# Side-chain changes in a minibinder against a mannosaminyltransferase

The target is N-acetylglucosaminyldiphosphoundecaprenol N-acetyl-beta-D-mannosaminyltransferase from Actinomycetes.

Target sequence: MTGLAPRSAILGMSLDALTMEQTVARCVTAVENRENLTIGVVNAAKAVRMRQDPALRESVVSCDLVVADGQAVVWASRILGRPLPERVAGIDLFTSLMAEGARRGHRAYFLGARQEVLDRVVERVRADYPGLVIAGARDGYFTDEDAPFVAAEIGASRPDLLFLGMTSPKKEIFCARYADDVKAGVIHGVGGSFDVFAGKVRRAPALWQKVGLEWLYRFLQEPLRLGPRYLSTNTRFAWMVVKEYVQGLGRRGGKG

Starting binder: GPEEEMREFLRDLHNAFMALMEHRREFPGDNLSDGVREMRDDLTNEVLALAALVPILAAIQAM

Backbone model:
Amino acid sequence: MTGLAPRSAILGMSLDALTMEQTVARCVTAVENRENLTIGVVNAAKAVRMRQDPALRESVVSCDLVVADGQAVVWASRILGRPLPERVAGIDLFTSLMAEGARRGHRAYFLGARQEVLDRVVERVRADYPGLVIAGARDGYFTDEDAPFVAAEIGASRPDLLFLGMTSPKKEIFCARYADDVKAGVIHGVGGSFDVFAGKVRRAPALWQKVGLEWLYRFLQEPLRLGPRYLSTNTRFAWMVVKEYVQGLGRRGGKG
Amino acid sequence: GPEEEMREFLRDLHNAFMALMEHRREFPGDNLSDGVREMRDDLTNEVLALAALVPILAAIQAM
């Protein structure tokens, strides 16, 4: 009975405290029950943006599952005493759902990215997940006027899984407005995961720790080169965590 | 634990930058896909957000 994980109420939002395995299992159940389950993912940048954009916030918090895509959100949850068990990265959930769907014969629809990227996604899905039924695919550069017709096309394909490879806020808005028209088992907004999945280099990099750590060290030593928007976002994120931590200290005597 | 979580994050960062390099080679100019741009920006913000949390953790541990 420990499979009913609590929610973590941090940074003005409520996140599902699920492992990757638990999230996949919940999604499989949603497909089998035709639940039209919507998944929202949150990283540090989105947590900040949600405070500034009420429409984005509503689109995310209204999702049936809200999971931590960003490692900084997981660390923040631990600092704030309401720990999430692990990061549920959107791309890892994307590939896990396709693997599970391939074993089960699920129907997947892919909406998003440029057509060239999408063609590679489809090619790779056929190669890596041959049991997955590709219900359809469409690039993500449709207009707001066309969006209802795109949703109707997706619904007609009868998808078990709908993956949204558009950027924020377009994917969240599409999900919030058209979930009932598409009637998928699961709707998962993956953003740039299509582009990463379509990439030719997918290997575990033996040198990655050396190259990645040196790059990271150099990256962190030049904050002024990173542009003002990155510094502003991360200052706000850190301040959100500090402010809530200090407020939690004031409640310690009454509720731990 | 945290060491494994950092390793997984660095793997994601590597894959995103490699996808960015491949994308630039195939689509030269200023036409980076919106998805690759968003992924770069999101991962950049995650690195900086993690770095910003380090002194907060240190201050808490000193208490």
């Amino acid at each position: 009975m420990t499979g009913l994980a609590p929610r973590s109420a941090i940074l003005g939002m409520s996140l599902d405290a699920l492992t990757m395995e638990q999230t996949v299992a919940r999604c499989v159940t949603a497909v089998e029950n035709r639940e039209n389950l919507t998944i929202g993912v949150v990283n540090a940048a989105k947590a900040v943006r949600m405070r500034q954009d009420p429409a984005l916030r509503e689109s995310v918090v209204s999702c049936d599952l809200v999971v931590a895509d960003g490692q900084a959100v997981v660390w923040a949850s631990r600092i704030l005493g309401r720990p999430l068990p692990e990061r549920v990265a959107g791309i890892d959930l994307f590939t896990s759902l396709m693997a599970e769907g391939a074993r089960r014969g699920h129907r997947a629809y892919f909406l998003g990215a440029r057509q060239e990227v999408l063609d590679r996604v489809v090619e790779r899905v056929r190669a890596d997940y041959p049991g997955l039924v590709i219900a359809g695919a469409r690039d993500g550069y449709f207009t707001d006027e066309d969006a209802p017709f795109v949703a109707a096309e997706i619904g007609a394909s009868r998808p078990d899984l709908l993956f949204l490879g558009m950027t924020s806020p377009k994917k969240e808005i599409f999900c919030a407005r058209y979930a009932d028209d598409v009637k998928a088992g699961v709707i998962h907004g993956v953003g740039g995961s299509f582009d990463v999945f379509a990439g030719k280099v997918r290997r575990a990099p033996a040198l990655w720790q050396k190259v990645g750590l040196e790059w990271l060290y150099r990256f962190l030593q030049e904050p002024l080169r990173l542009g003002p928007r990155y510094l502003s976002t991360n200052t706000r994120f850190a301040w959100m965590v500090v402010k809530e931590y200090v407020q939690g200290l004031g409640r310690r005597g009454g509720k731990g | 634990g945290p060491e494994e979580e950092m390793r997984e994050f660095l793997r994601d960062l590597h894959n995103a930058f490699m996808a960015l390099m491949e994308h630039r080679r195939e689509f030269p100019g200023d036409n980076l896909s919106d998805g690759v741009r968003e992924m770069r920006d999101d991962l950049t913000n995650e690195v900086l957000a993690l770095a910003a949390l380090v002194p907060i953790l240190a201050a808490i541990q000193a208490m």

All structures and binding changes described here are computed predictions, and none has been measured.

## Helix 2, with accompanying changes in helix 1

Step 1. For binding to the target, aspartate in place of the binder's Glu46 is predicted to be neutral. From helix 2, the glutamate lies against target Asn43 and Gly70 and hydrogen-bonds to the target backbone at Ala44, Gln71 and Ala72. Aspartate, one methylene shorter, no longer reaches Asn43 or Ala44 but keeps the rest, which suggests that a carboxylate at the Gln71 and Ala72 backbone is enough. The starting design remains the incumbent.

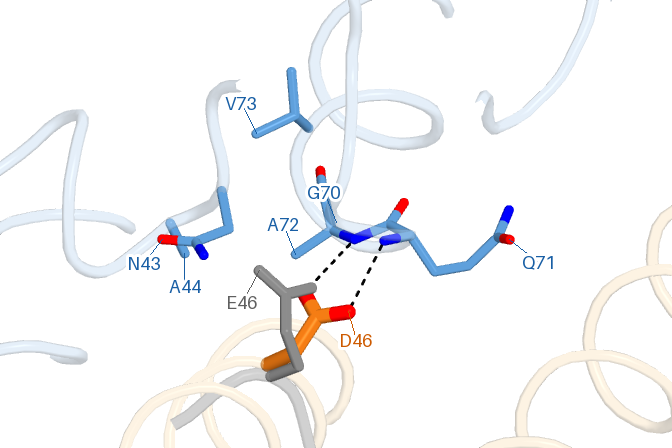
Aspartate in place of Glu46 beside target Asn43, Ala44, Gly70, Gln71 and Ala72, with the old side chain gray, the new one orange and target residues blue. Throughout, dashed lines are the polar contacts of just the one model drawn; some don't hold up in repeat predictions, and the text doesn't count them.

Step 2. Putting glutamate in place of Asn15, asparagine in place of His23 and lysine in place of Leu53 severely compromises predicted affinity. The variant cannot be placed reliably on the target. In the incumbent, Asn15 and His23 on helix 1 only graze the surface, whereas Leu53 on helix 2 sits among target Ala72, Trp75, Ile79, Phe237 and Val241. A charge in that hydrophobic pocket is the likeliest cause, though it is not tested alone. The changes are dropped.

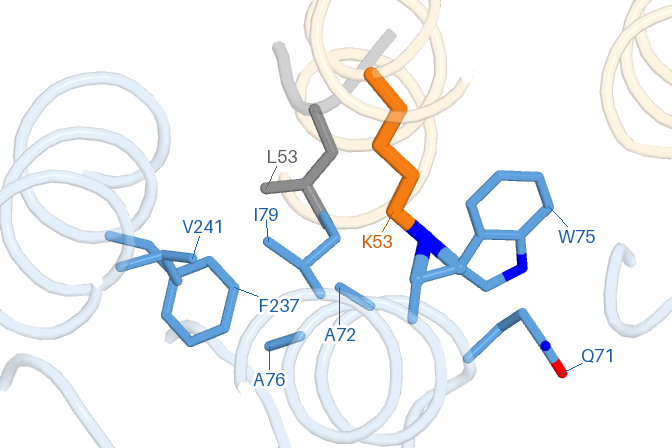
Lysine in place of Leu53, with target Ala72, Trp75, Ile79, Phe237 and Val241.

Step 3. With methionine in place of Leu10, serine in place of Glu22 and phenylalanine in place of Glu46, binding is expected to be greatly reduced. No dependable arrangement of the complex emerges. On helix 1, Leu10 makes little contact, while Glu22 forms a salt bridge with target Arg120 that serine cannot replace. Phenylalanine at 46 adds bulk and cannot accept the backbone hydrogen bonds that both glutamate and aspartate make, a plausible contributor to the loss. The incumbent stands.

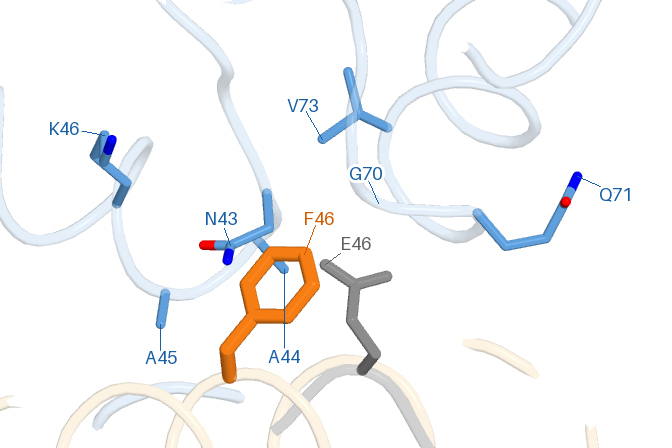
Phenylalanine in place of Glu46, laid onto the incumbent's pose near target Asn43, Ala44, Gly70 and Gln71.

Step 4. Tyrosine in place of Phe17, aspartate in place of Glu26 and glycine in place of Ala49 produce modelled binding about equivalent to the incumbent's. Both helix 1 changes conserve their chemistry: the ring at 17 still meets target Trp215, and the acid at 26 still pairs with target Arg120. On helix 2, glycine gives up the contact with target Phe237 but retains the hydrogen bond to target Asn234, which needs only the binder's backbone. None of the changes is carried forward.

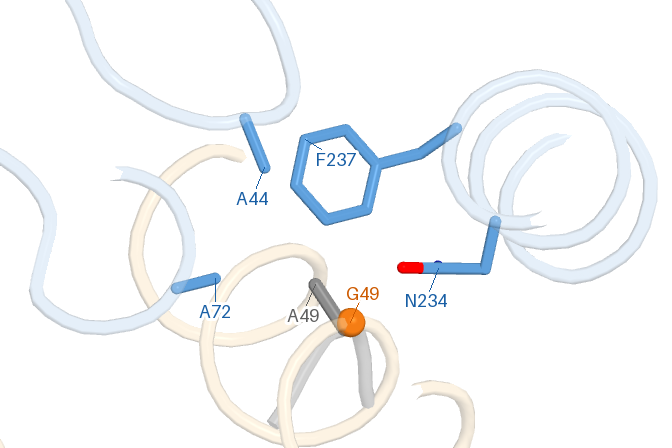
Glycine in place of Ala49, with target Ala44, Ala72, Asn234 and Phe237.

Step 5. Next to the incumbent, the variant with phenylalanine in place of Leu48 is predicted to bind about equally well. Either side chain rests against target Tyr230 and Asn234, so this helix 2 position apparently has room for a larger hydrophobic group. Binder Asp41 loses its salt bridge to target Arg229, and binder Asn45 its contact with target Thr233, at no evident net cost. Leu48 stays.

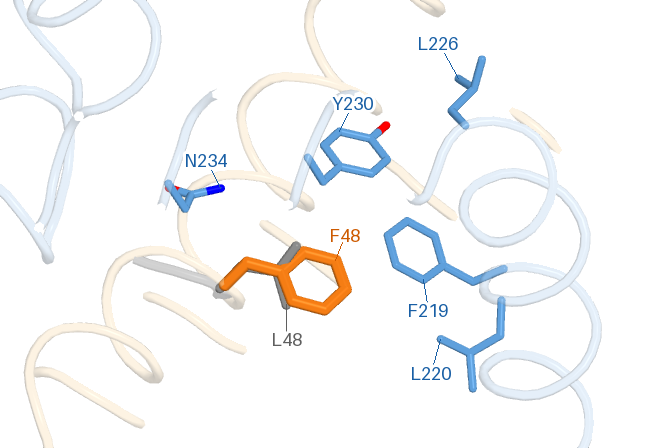
Phenylalanine in place of Leu48, with target Phe219, Leu226, Tyr230 and Asn234.

## Helix 1, the loop and the start of helix 2

Step 6. Serine in place of Phe9, isoleucine in place of Leu13 and aspartate in place of Glu22 are together predicted to improve binding. All lie on helix 1. Phe9 only brushes target Arg87, whereas serine sits against target Gln71. Position 13 keeps its contact with target Trp215, and position 22 trades the Arg120 salt bridge for contact with target Gly199 and Val201.

Elsewhere, binder His14 gains a hydrogen bond to target Trp215, and binder Leu20 and His23 meet target Val196 and Val117, although hydrogen bonds to target Gln71 and Tyr141 disappear. The helix may be seated better overall, but no single change can take the credit. This variant becomes the incumbent.

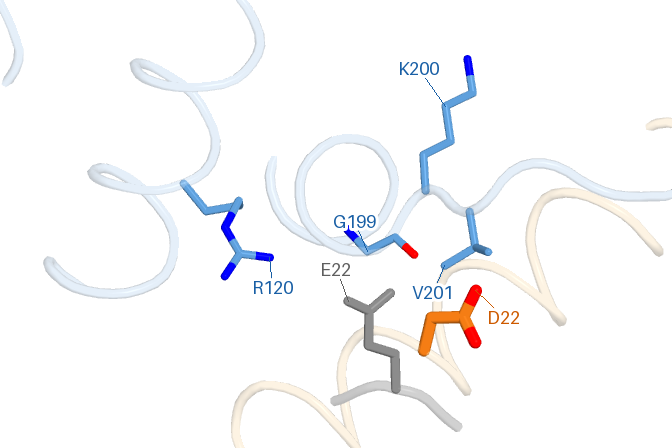
Aspartate in place of Glu22, with target Arg120, Gly199, Lys200 and Val201.

Step 7. For predicted binding, glutamate in place of Asp30, tryptophan in place of Asp34 and tyrosine in place of Asn45 are strongly detrimental. In the loop, position 30 keeps its salt bridge to target Arg114. On helix 2, tryptophan replaces a lightly engaged acid and spreads over target Gly165 to Thr167, Gly191 and Gly192. Tyrosine at 45 lies on target Ala44 and Ala45, forfeiting the asparagine's hydrogen bond to target Asn234 and its contact with Tyr230. The added aromatic surface seems a poor substitute for a small, well-placed polar group. The incumbent is unchanged.

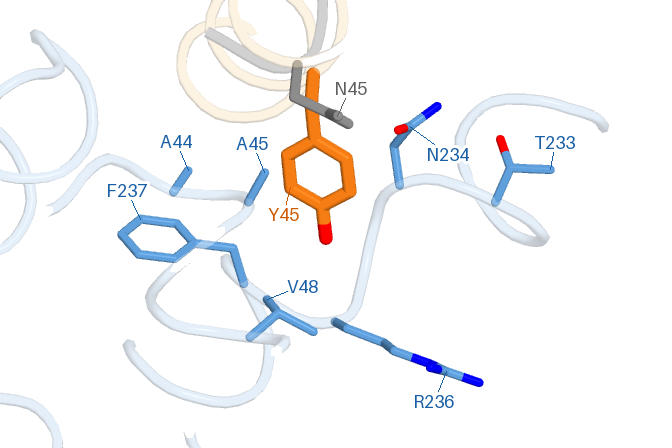
Tyrosine in place of Asn45, with target Ala44, Ala45, Thr233 and Asn234.

Step 8. Putting aspartate in place of Asn15, glutamate in place of Asp22 and asparagine in place of Val36 greatly boosts predicted affinity. The binder settles into a different position. On helix 1, position 22 moves from target Gly199 and Val201 to Trp208, which the previously unengaged position 15 now skims. On helix 2, position 36 loosens its contact with target Asp195.

These modest contacts do not explain so large a gain. It may come from the repositioning, in which binder Ser9 meets target Trp75 and binder Asp12 hydrogen-bonds to target Gln71, while binder Glu5 loses its bonds to target Trp75 and Arg78. All three changes pass into the new incumbent.

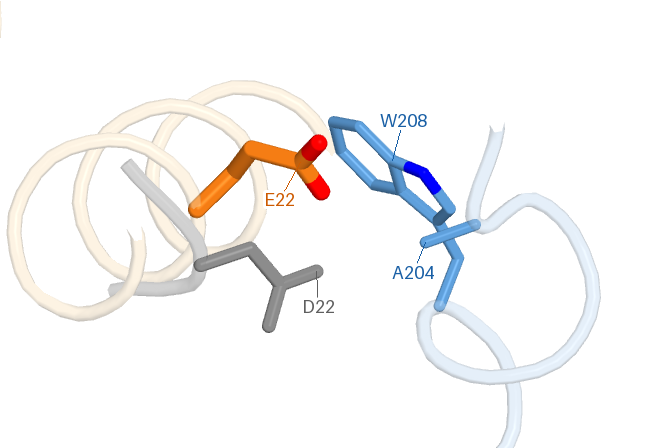
Glutamate in place of Asp22 near target Ala204 and Trp208, with the parent binder laid onto the variant's pose.

## Around the target's Tyr230

Step 9. With phenylalanine in place of Asn45, glutamate in place of Leu53 and tyrosine in place of Ile60, binding is expected to be sharply reduced. This helix 2 variant has no trustworthy placement, so only the old contacts offer clues. Phenylalanine cannot reproduce the hydrogen bond to target Asn234, glutamate brings a charge to the hydrophobic pocket around target Ile79 and Phe237, and tyrosine adds bulk where Ile60 meets target Tyr245. The first two echo steps 7 and 2, again without being isolated. The changes are dropped.

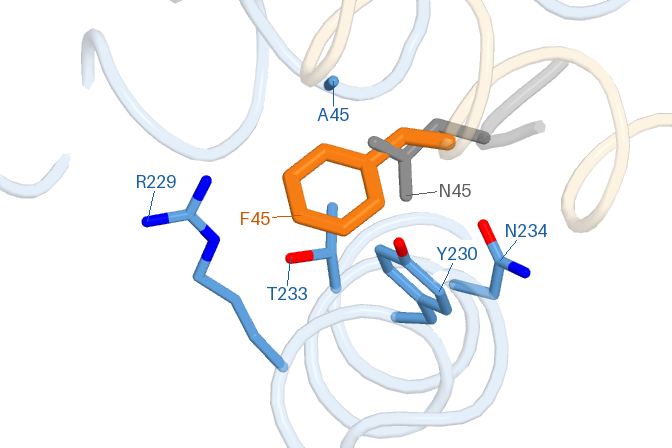
Phenylalanine in place of Asn45, with target Ala45, Tyr230, Thr233 and Asn234.

Step 10. Glutamine in place of Glu26, threonine in place of Glu38 and isoleucine in place of Leu48 produce much looser modelled binding than the incumbent's. Position 26, previously marginal on helix 1, gains a hydrogen bond to the backbone of target Val201. On helix 2, isoleucine retains leucine's partners, target Phe219, Tyr230 and Asn234, but neighbouring binder Ala49 loses its backbone bond to Asn234.

Glu38 lies along target Thr167 and hydrogen-bonds to the backbone of target Ser168; threonine hardly reaches the former and loses the bond. Lost reach may matter, as may two new beta-branched residues, which tend to suit helices less well. The incumbent stands.

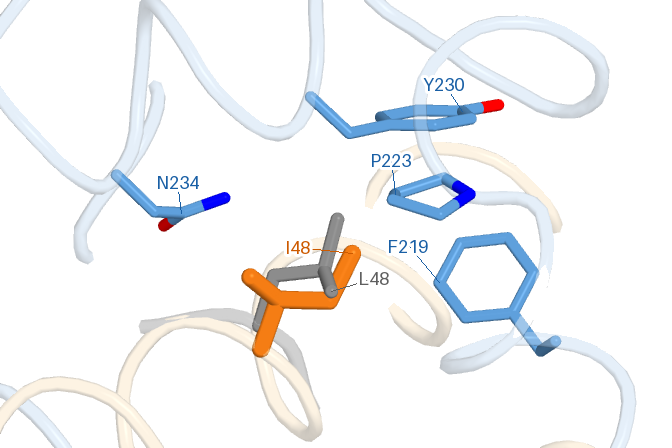
Isoleucine in place of Leu48, with target Phe219, Pro223, Tyr230 and Asn234.

Step 11. Next to the incumbent, the variant with isoleucine in place of Leu20 and tryptophan in place of both Arg25 and Asp41 is predicted to bind far worse. On helix 1, position 20 leaves target Phe219, and position 25 loses its faint contacts. On helix 2, tryptophan covers target Ala45, Arg229 and Tyr230 but lacks the aspartate's hydrogen bond to Tyr230. The binder also moves, taking its Ile13 off target Trp75 and its Phe27 off target Val196 and Gly199. Bulk at 41 may be levering these contacts apart. Nothing is carried forward.

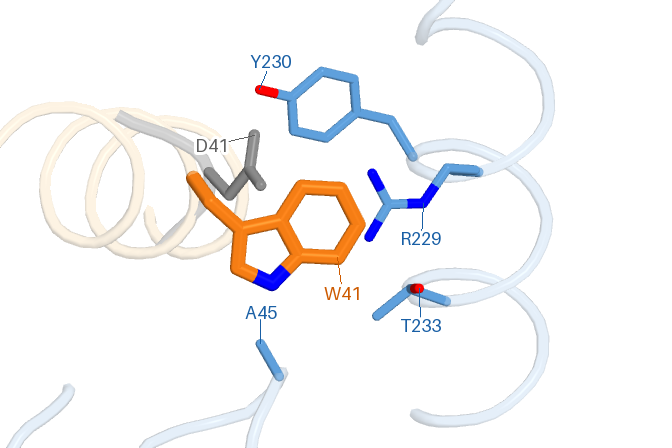
Tryptophan in place of Asp41, with target Ala45, Arg229, Tyr230 and Thr233.

## Along helix 1

Step 12. Leucine in place of Ile13 is predicted to impair binding severely. Isoleucine rests against target Trp75, whereas leucine only grazes target Trp215 in a repositioned complex. Binder Ser9 slips from target Trp75 to Gln71, and binder Asp12 loses its hold on Gln71; a regained salt bridge from binder Glu5 to target Arg78 evidently does not compensate. The two side chains are isomers, so shape rather than hydrophobicity is the likely reason. Ile13 stays.

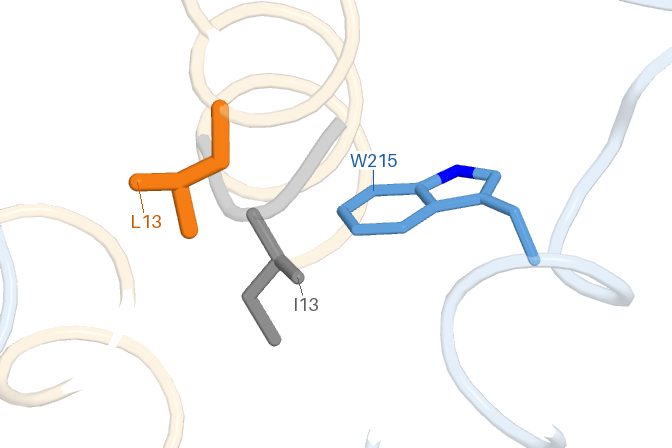
Leucine in place of Ile13 near target Trp215, with the parent binder laid onto the variant's pose.

Step 13. For binding to the target, leucine in place of Ser9 is predicted to be beneficial. Both residues touch target Trp75, but leucine offers the indole ring more nonpolar surface, which probably explains the gain. Binder Glu5 and Glu8 also come against that ring, while binder Asp12, Ile13 and Val54 cease to pack against it. The Leu9 variant becomes the incumbent.

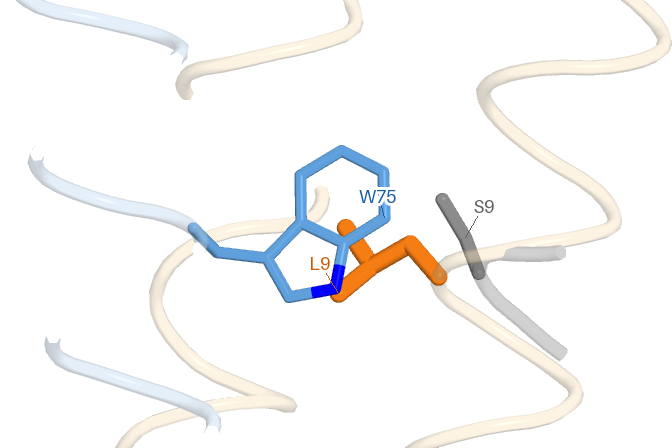
Leucine in place of Ser9, with target Trp75.

Step 14. Putting aspartate in place of Leu9, methionine in place of His14 and isoleucine in place of Asp41 badly compromises computed affinity. The binder shifts, and position 9 leaves target Trp75 for Gln71 and a salt bridge with Arg87. Binder Glu5 and Glu8 come off Trp75 too. Methionine meets target Gly212, where histidine only skimmed Leu213 and Leu216. On helix 2, isoleucine touches target Tyr230 without the aspartate's hydrogen bond. Either that loss or the departure from Trp75 could contribute. The incumbent is unchanged.

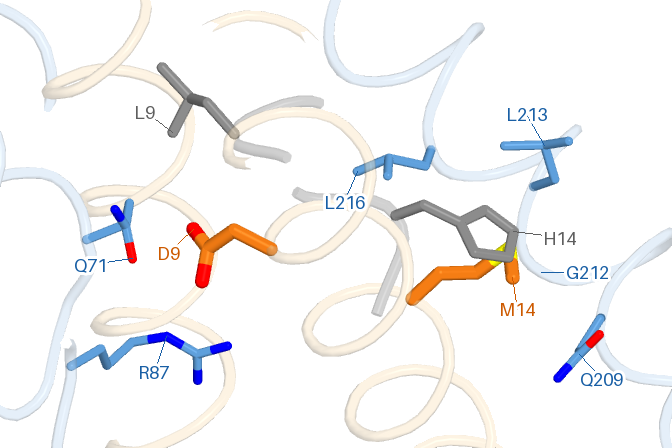
Methionine in place of His14 and aspartate in place of Leu9 near target Gln71, Arg87 and Gly212, with the parent binder laid onto the variant's pose.

Step 15. With alanine in place of Glu22, binding is expected to be roughly maintained. In the incumbent, the glutamate forms a salt bridge with target Arg203, while alanine makes no lasting contact. Binder Phe17 and Arg25 also lose touch with target Leu216 and Trp208, respectively. The salt bridge seems to add little, as is common where water competes for the charges. Glu22 stays.

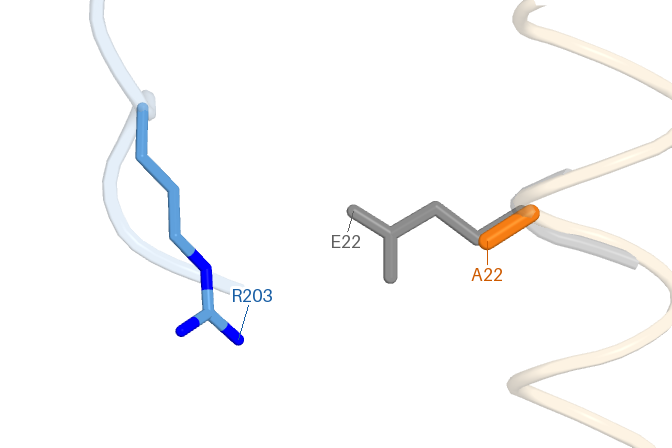
Alanine in place of Glu22, with target Arg203.

Step 16. Tryptophan in place of Glu22 produces modelled binding about equivalent to the incumbent's. The ring exchanges the Arg203 salt bridge for contact along target Val201 to Ala204. Together with the alanine result, this suggests a tolerant position where more contact brings no net benefit. The change is not kept.

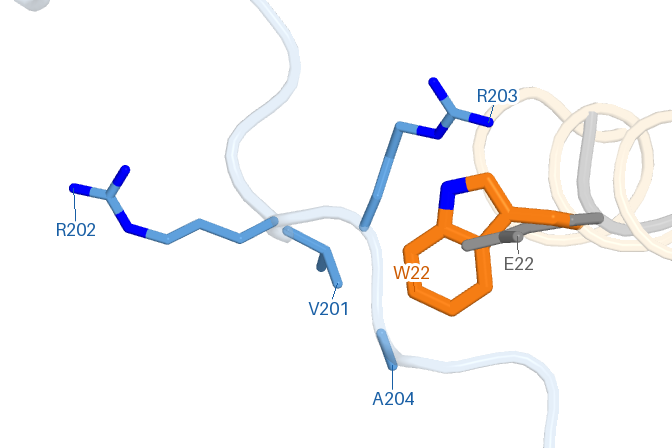
Tryptophan in place of Glu22, with target Val201, Arg202, Arg203 and Ala204.

## The whole interface

The best design is the incumbent from step 13, predicted to bind far better than the start. It has leucine in place of Phe9, isoleucine in place of Leu13, aspartate in place of Asn15 and asparagine in place of Val36.

Final binder: GPEEEMRELLRDIHDAFMALMEHRREFPGDNLSDGNREMRDDLTNEVLALAALVPILAAIQAM

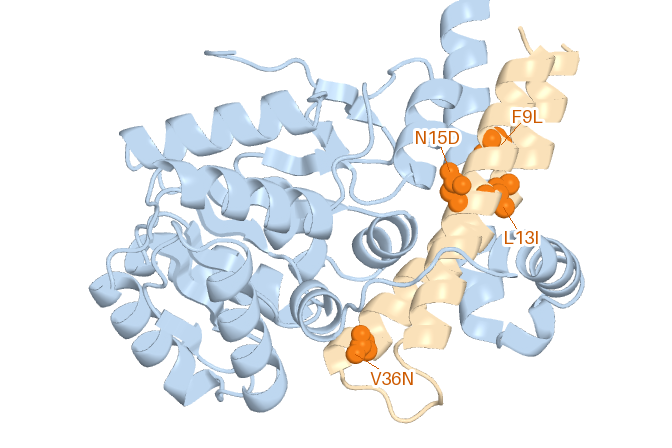
The final complex, with the target pale blue, the binder pale orange and side chains that differ from the start as orange spheres.

On helix 1, the predictions favor leucine at 9 against target Trp75 and isoleucine at 13, which ends up against target Leu216. Single changes support both choices. In this arrangement, binder Asp12 hydrogen-bonds to target Gln71 and Trp75, and binder Phe17 and Leu20 cover the hydrophobic patch around target Phe219. Binder Asp15 and Asn36 accompany a large predicted gain, but their separate roles are unresolved. Position 22 accepts small, acidic or aromatic side chains.

On helix 2, the predictions favor hydrophobic Leu53 in the pocket lined by target Trp75, Ile79, Phe237 and Val241, and leucine or phenylalanine at 48. They also favor polar side chains that reach specific partners: an acid at 46 for the backbone of target Gln71 and Ala72, Asn45 for target Asn234, Asp41 for target Tyr230, and Glu38 for the backbone of target Ser168.

They disfavor leucine at 13. Less certainly, because these changes come only in combinations, they also disfavor a charge at 53, an acid at 9, aromatic rings at 45 or 46, a short side chain at 38, and hydrophobic replacements for Asp41.